# Design review: a nanobody against signal recognition particle 19 kDa protein

Target, from Nitrososphaerota: MIRRNGFVIWPIYFDRALSWGKGRRVPLRLSSRSPTVEKLSRAARMLGWQVEVEAAAHPRMGWRKTGRLIVKPDKPLSKQAVIKTLAKELLEQEKRTIK

Starting nanobody (VHH): QVQLVESGGGLVRTGGSLRLSCAASGSISDALVFKWYRQAPGLQREWIATIATNGNTYYASSVEGRFTGSRENEETVYLYLNNLEPEDTAVYYCEVLDPAIVESYWGQGTQVTVSS

Co-folded model of the target and the binder:
């Protein structure tokens, strides 16, 4: 696997429908019913982080091409801090009503 | 622990302007994301602005073009409220998020009242 600059972030990390064993990486209270690369990209940009979207299928979800992100925080952060912070921002965006 | 103090609220006439400030203290981090919210009486809290770690700003459509956020430094941000209308009357809250420890903190709020 070719290493990318930044953290590889998959939508399944945030998926409320998946168990920890199936790839979720946040607790249910921080999980989303519909995590997408588009929503996660917006969350990352609103945090001030660089993001690139790549077309990809996760190895465990090979029949679904969800895409993935390469996320580069502007300061040193752990991958788990990045994941949890994105999860919180994603949920905040989902609470905002758009009519 | 981070402590937040909002200030700058007050009474202003329609068309007027105010500058709100939010200062974080008590803990040292240079990775803070600041967010502004408001809550009018009887309504749910509404997100209105985000000031990202890199200083970029984002706004809800209800205030875009009239409100401007800026970062003074790592611990202090401003929200400039321009062309205020009675509908902008609310308590304005600051939230700060520290991504390094994934913690967020809230201030006590500052009242903005816009008279006709």
């Amino acid at each position: 696997m070719i290493r990318r600059n930044g953290f590889v972030i998959w939508p399944i990390y945030f998926d409320r429908a998946l168990s920890w064993g199936k790839g979720r990486r946040v607790p249910l209270r921080l999980s989303s019913r519909s995590p997408t690369v588009e929503k996660l990209s917006r969350a990352a940009r609103m945090l001030g982080w660089q993001v690139e979207v790549e077309a990809a299928a996760h190895p465990r979800m090979g029949w679904r091409k969800t895409g993935r992100l390469i996320v580069k925080p502007d300061k040193p952060l752990s991958k788990q801090a990045v994941i949890k912070t994105l999860a919180k921002e994603l949920l905040e965006q989902e609470k905002r009503t758009i009519k | 622990q981070v402590q937040l103090v909002e200030s700058g609220g007050g009474l202003v006439r329609t068309g007027g302007s105010l500058r709100l400030s939010c200062a974080a203290s008590g803990s040292i981090s240079d990775a803070l994301v600041f967010k502004w919210y408001r809550q009018a009486p009887g309504l749910q809290r509404e997100w209105i602005a985000t000031i990202a770690t890199n200083g970029n700003t984002y706004y809800a459509s209800s205030v875009e073009g009239r409100f401007t956020g800026s970062r003074e430094n790592e611990e202090t941000v401003y929200l400039y409220l321009n062309n205020l209308e009675p509908e902008d009357t609310a308590v304005y809250y600051c939230e700060v998020l520290d991504p390094a420890i994934v913690e967020s903190y809230w201030g006590q709020g500052t009242q903005v009242t816009v008279s006709s």

The site combines target residues R45 to W49, where a helix ends, the D74 to L77 loop, and a helical face running from A81 to R96. Numbering is sequential along each chain, not by an antibody scheme, and residues belong to the binder unless marked as the target's.

At the start, CDR1 meets target L47, K75 and E89, while CDR2 covers target R45 to G48 and D74. CDR3 rests against target W49, A81, K84 and T85, and framework W47 against target M46 and R96.

All structures and outcomes here are computed predictions, with no experiment behind them. Each mutant is compared with the template, meaning the best design so far.

## S104->F

S104->F is predicted to reduce affinity. In CDR3, S104 only grazes target K88, yet with phenylalanine the complex cannot be modelled reliably. That faint contact does not explain the loss.

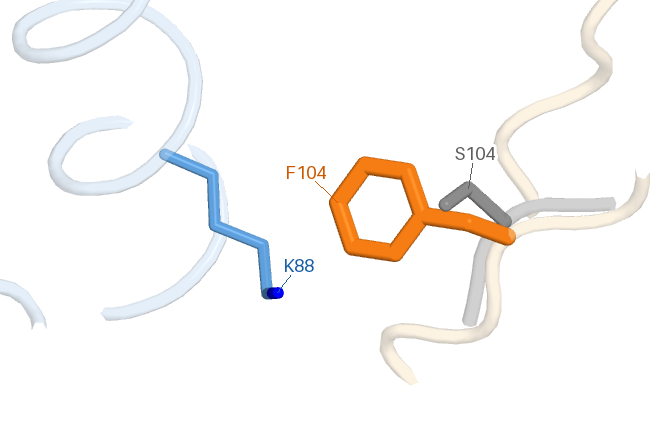
S104->F beside target K88, with the old side chain gray, the new one orange and target residues blue. Each close-up shows one of several predicted models, with close polar atoms joined by dashes; the description keeps to bonds found in a majority of the models.

## A52->Y

With A52->Y, the template is expected to remain by far the better binder. A52 in CDR2 lies against target L47, and the mutant has no dependable binding geometry. There is probably too little room for a ring.

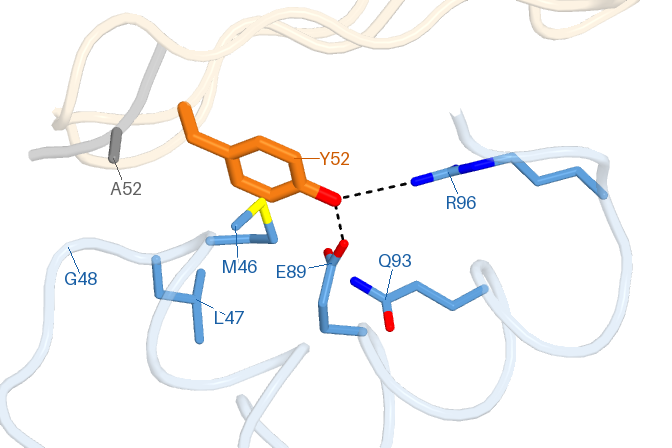
A52->Y with target M46, L47 and G48.

## V102->N

For V102->N, predicted binding deteriorates sharply. V102 in CDR3 rests on target A81 and K84, whereas the mutant cannot be placed with confidence. A polar amide likely suits this patch of methyl and methylene groups poorly.

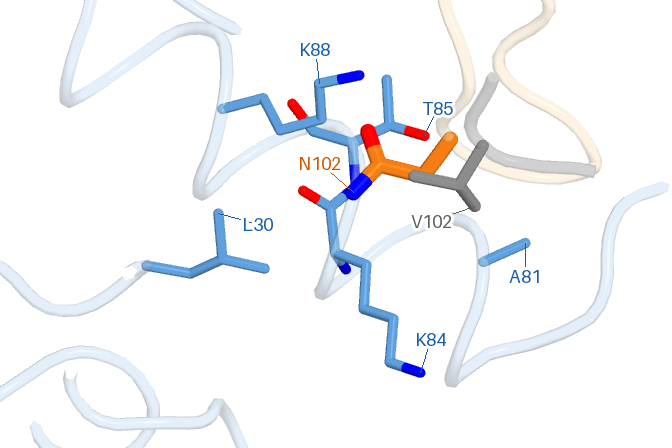
V102->N, laid onto the template's pose, with target A81, K84 and T85.

## Y58->D

Modelling places Y58->D below the template. Y58 in CDR2 lies against target R45 and M46 and hydrogen bonds to the backbone of target R45. Aspartate keeps target M46 and forms a salt bridge with target R96, but lets go of target R45.

Nearby, T50 replaces W47 against target M46, and T53 loses its hydrogen bonds to target L47. The new charge pair apparently cannot repay these losses.

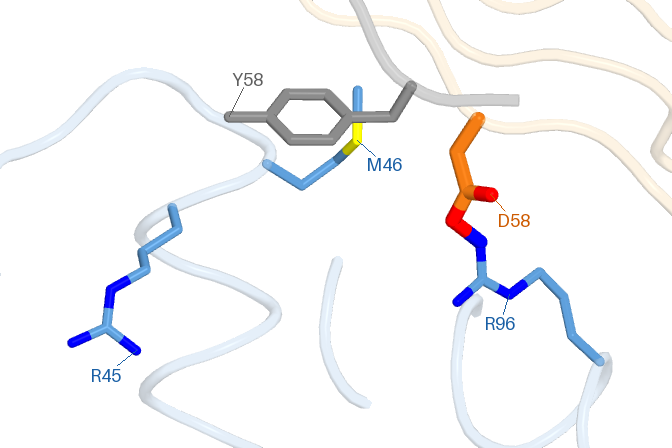
Y58->D with target R45, M46 and R96.

## A52->H

A52->H yields a much looser predicted binder. Alanine's contact with target L47 gives way to an uncertain complex. As with tyrosine, bulk is the likely problem.

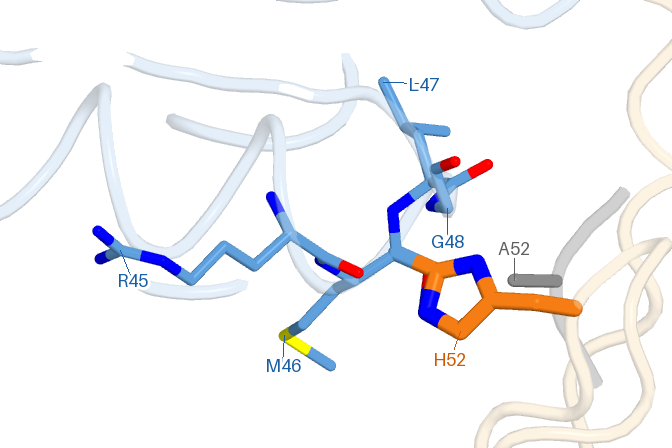
A52->H with target R45 through G48.

## A31->Y + T53->F + V102->Y

In silico, A31->Y + T53->F + V102->Y looks like a large downgrade. In the template, A31 touches target K75, T53 hydrogen bonds to target L47 and D74, and V102 covers target A81 and K84. No reliable arrangement emerges with a ring added to each CDR. Crowding or loss of the threonine hydroxyl could be responsible, but the changes cannot be separated.

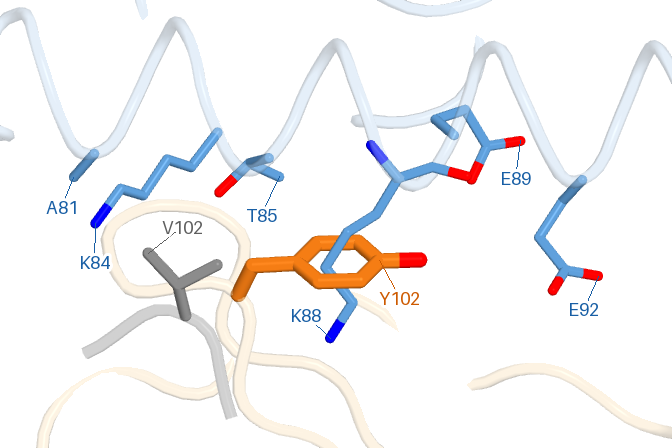
V102->Y, laid onto the template's pose, with target A81, K84, T85 and K88.

## Y58->L

Y58->L is computed to be an affinity-reducing change. Tyrosine spans target R45 and M46, while the leucine mutant has no trustworthy placement. Hydrophobicity alone seems insufficient here.

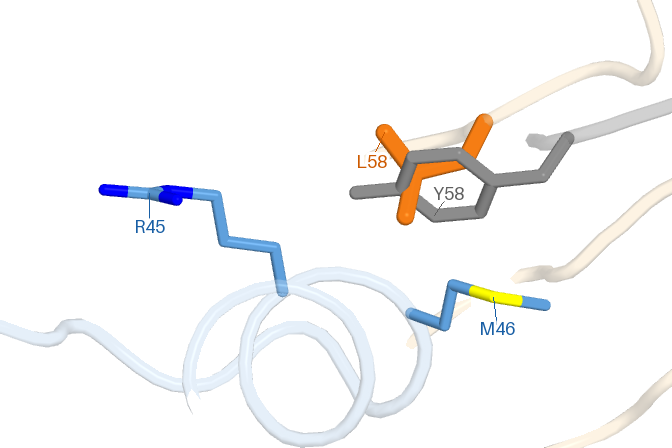
Y58->L with target R45 and M46.

## P99->T

With P99->T, the template is predicted to be outperformed. Both side chains sit against target W49 and T85, so the contacts at this position do not explain the gain. Releasing proline's backbone constraint may let CDR3 settle better. This mutant becomes the template.

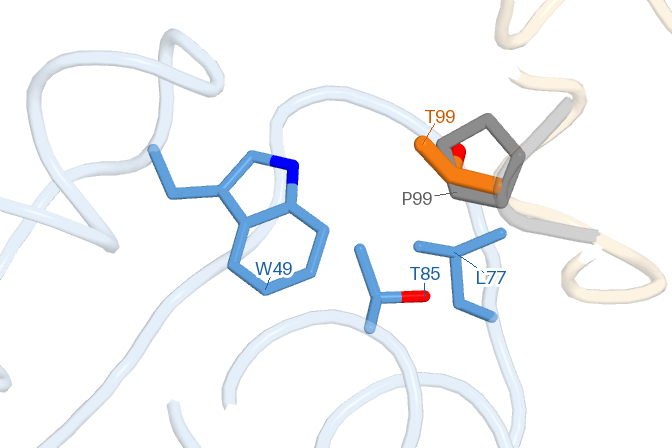
P99->T with target W49, L77 and T85.

## A52->L

For A52->L, modelled binding deteriorates. Leucine still touches target L47, but V33 loses that contact, and T53 and N54 each lose a hydrogen bond to the target backbone, at L47 and G48 respectively. D30 gains a salt bridge with target K75 and V102 reaches target K88, evidently too little compensation. The larger side chain seems to prop CDR2 away from the surface.

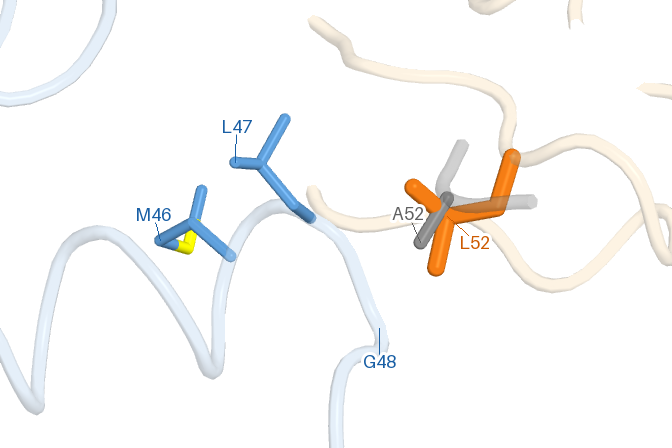
A52->L with target M46, L47 and G48.

## Y58->L

Now in the presence of T99, Y58->L is predicted to fall far below the template. Leucine keeps target M46 but cannot make tyrosine's hydrogen bond to target R45. Also lost are hydrogen bonds from Y37 to target E92 and from T53 to target L47, and the salt bridge from framework E74 to target K75. D30 gains a salt bridge with that lysine and T53 leans on it, suggesting a shift across the interface.

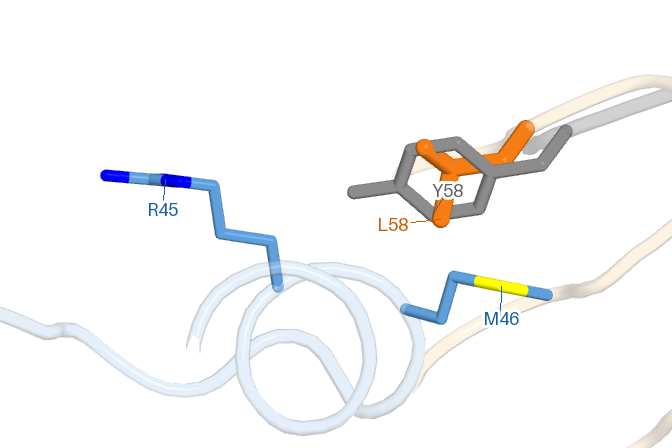
Y58->L beside target R45 and M46.

## A31->D

A31->D is expected to yield a far looser binder. This CDR1 position touches target K75 before and after, but aspartate forms no salt bridge with it, and the one from E74 disappears. A carboxylate here may pay to shed water without gaining a partner.

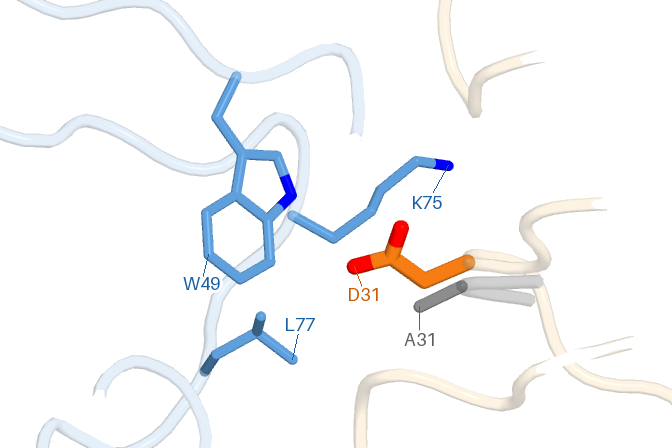
A31->D with target W49, K75 and L77.

## T99->N

Checked in silico, T99->N looks like a major downgrade. Threonine lies against target W49 and T85, while asparagine leaves the binding mode unresolved. Its amide is probably too polar, or the wrong shape, for this largely nonpolar spot.

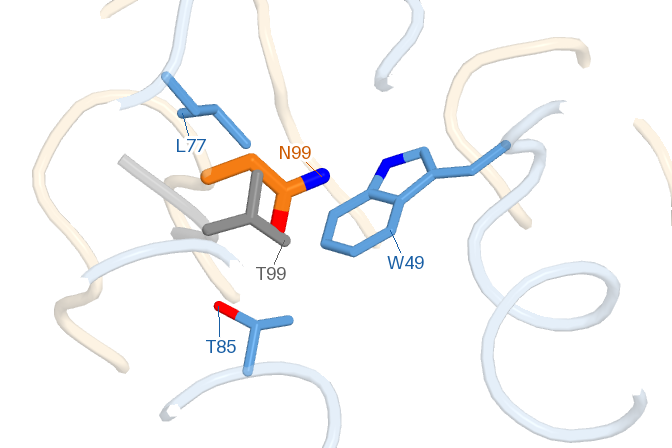
T99->N with target W49, L77 and T85.

## D30->G + Y58->L + V102->I

D30->G + Y58->L + V102->I greatly reduces predicted affinity. D30 contacts target K75, Y58 target R45 and M46, and V102 target A81 and K84; the mutant gives no credible complex. Y58->L is damaging alone on this template and may be enough, so the other changes cannot be judged.

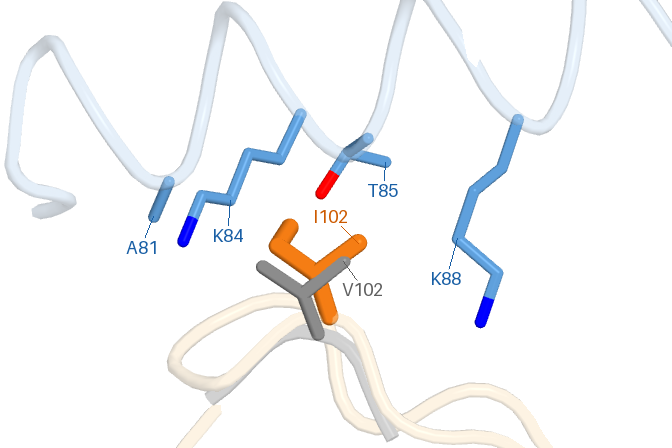
V102->I, laid onto the template's pose, with target A81, K84, T85 and K88.

## T57->V + Y58->F + T99->A

T57->V + Y58->F + T99->A is expected to outperform the template. Position 57 has no lasting target contact in either form. F58 gives up the hydroxyl's hydrogen bond but lays its ring against target R45 as well as M46. A99 only brushes target W49, L77, A81 and T85, where threonine sat firmly on target W49 and T85.

D30 also loses its packing against target K75, and Y37 its hydrogen bond to target E92. The contacts offer no clear reason for the gain, and no single change can take credit. All three enter the template.

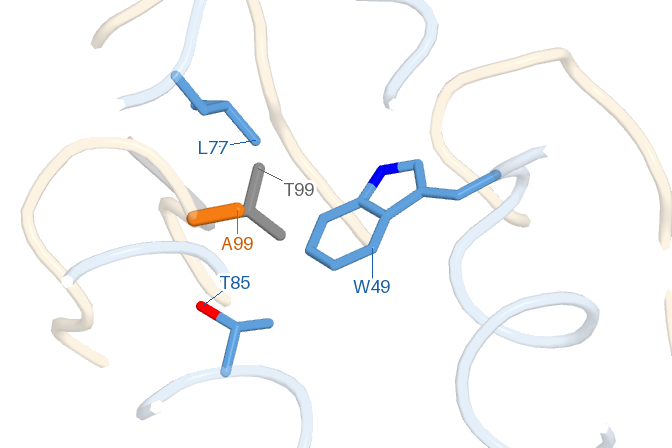
T99->A with target W49, L77 and T85.

## N54->F + F58->Y + S104->Y

For N54->F + F58->Y + S104->Y, computed binding deteriorates severely. In the template, N54 hydrogen bonds to the backbone of target G48, F58 covers target R45 and M46, and S104 skims target K88. The mutant cannot be positioned reliably. Losing the N54 amide is a plausible cause, as is another ring at 104, but neither is isolated.

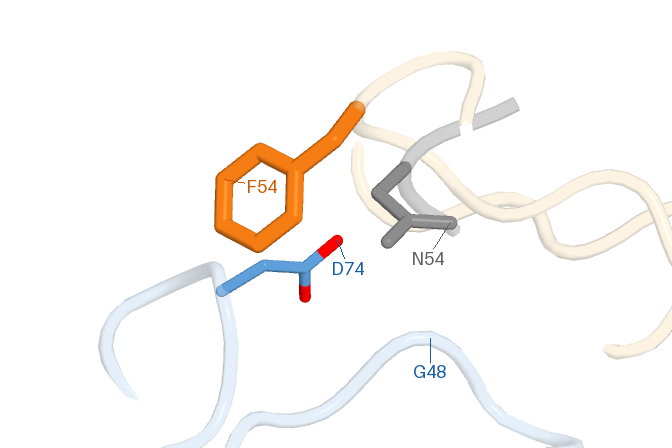
N54->F with target G48 and D74.

## A52->G

Modelling places A52->G above the template. Glycine trades alanine's packing against target L47 for light contact with target M46, L47 and G48. Elsewhere, T50 now meets target M46, T53 hydrogen bonds to target W49, and A99 settles against that same tryptophan.

Removing the methyl group probably lets the binder approach more closely, consistent with the losses for tyrosine, histidine and leucine. G52 is carried forward.

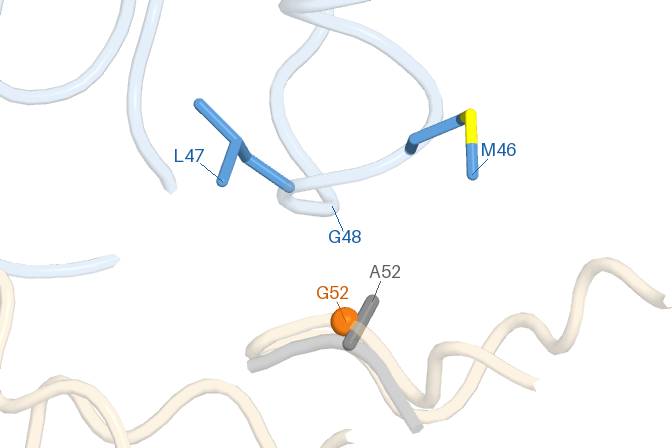
A52->G with target M46, L47 and G48.

## F58->Y

F58->Y yields a binder predicted to be about equivalent to the template. Both rings rest on target R45 and M46, suggesting that the hydroxyl adds little. The template keeps F58.

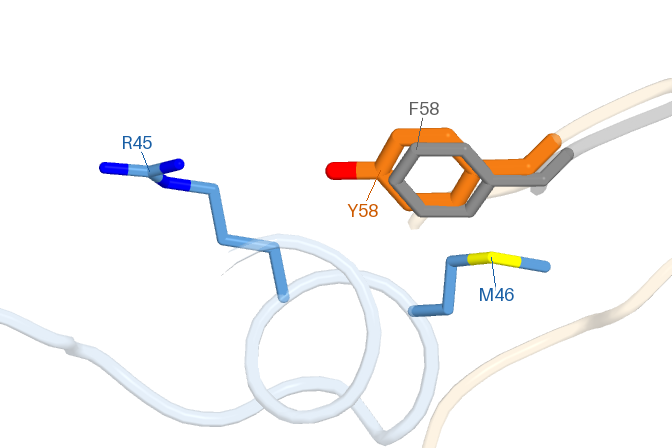
F58->Y with target R45 and M46.

## T50->K + T53->N + N54->T

In silico, T50->K + T53->N + N54->T looks like a steep downgrade. K50 keeps target M46 and adds a salt bridge with target E89. However, positions 53 and 54 lose their hydrogen bonds to target L47, G48, W49 and D74, and merely lean on that aspartate.

A99 also leaves target W49, while D30 returns to target K75 and K35 escapes the like charge of target R96. Better charge pairing seems a poor exchange for the CDR2 hydrogen bonds.

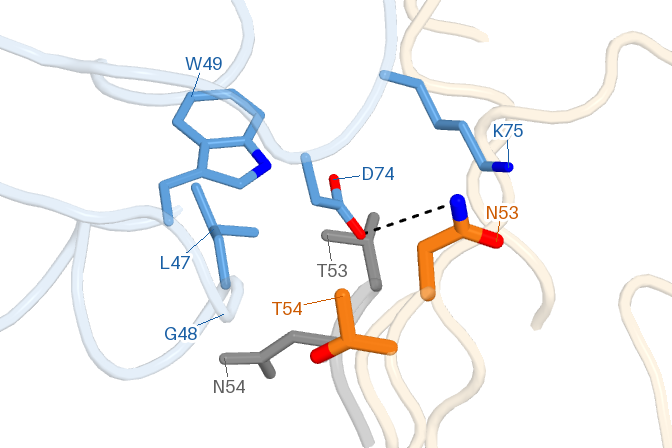
T53->N + N54->T with target L47, G48, W49, D74 and K75.

## D30->N

D30->N is predicted to be roughly affinity-neutral. Either side chain only grazes target K75 and P76, so this CDR1 charge appears dispensable. The template keeps D30.

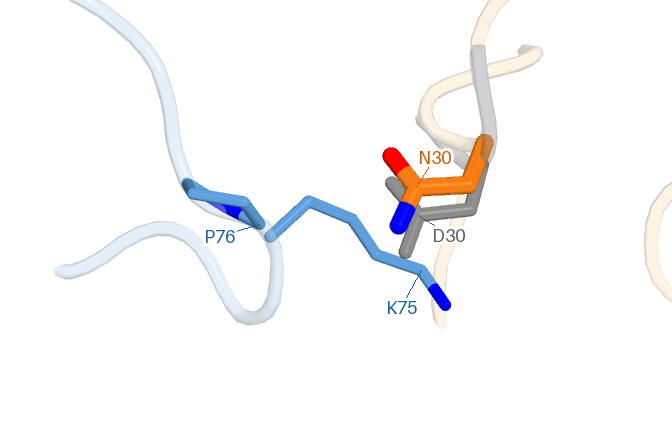
D30->N with target K75 and P76.

## The final design

The best design is the template established by A52->G. Relative to the start, it carries A52->G + T57->V + Y58->F + P99->A and is predicted to bind far better, with a confidently modelled interface.

Final sequence: QVQLVESGGGLVRTGGSLRLSCAASGSISDALVFKWYRQAPGLQREWIATIGTNGNVFYASSVEGRFTGSRENEETVYLYLNNLEPEDTAVYYCEVLDAAIVESYWGQGTQVTVSS

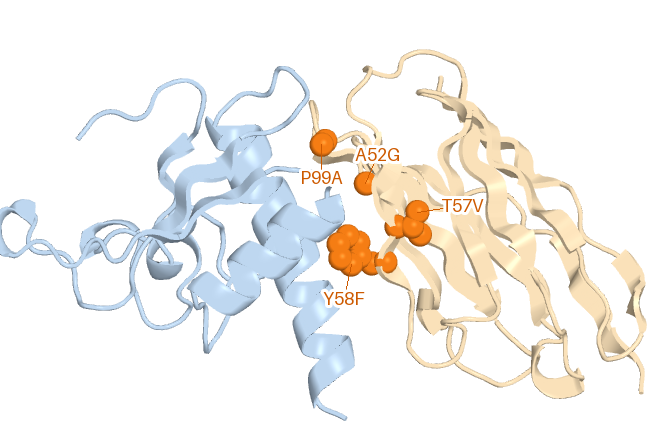
The final complex, with the target pale blue, the binder pale orange and side chains that differ from the start as orange spheres.

## What this target wants

The predictions favor a CDR2 that lies close against target M46 to W49. That means glycine at 52, with T53 and N54 supplying hydrogen bonds to target L47, G48, W49 and D74, although those two residues are changed only in combinations. Position 58 does best with an aromatic ring, phenylalanine or tyrosine, across target R45 and M46.

Elsewhere they favor compact side chains: alanine at 31 against target K75 and L77, alanine or threonine at 99 beside target W49, and valine at 102 on target A81 and K84. V33, W47 and T50 add packing, while K35 and E74 form salt bridges with target E89 and K75 respectively; none of these is tested alone.

The predictions argue against bulk at 52, leucine or aspartate at 58, asparagine at 99 or 102, aspartate at 31, and phenylalanine at 104. They also disfavor gaining a salt bridge at the cost of CDR2's hydrogen bonds to the target backbone.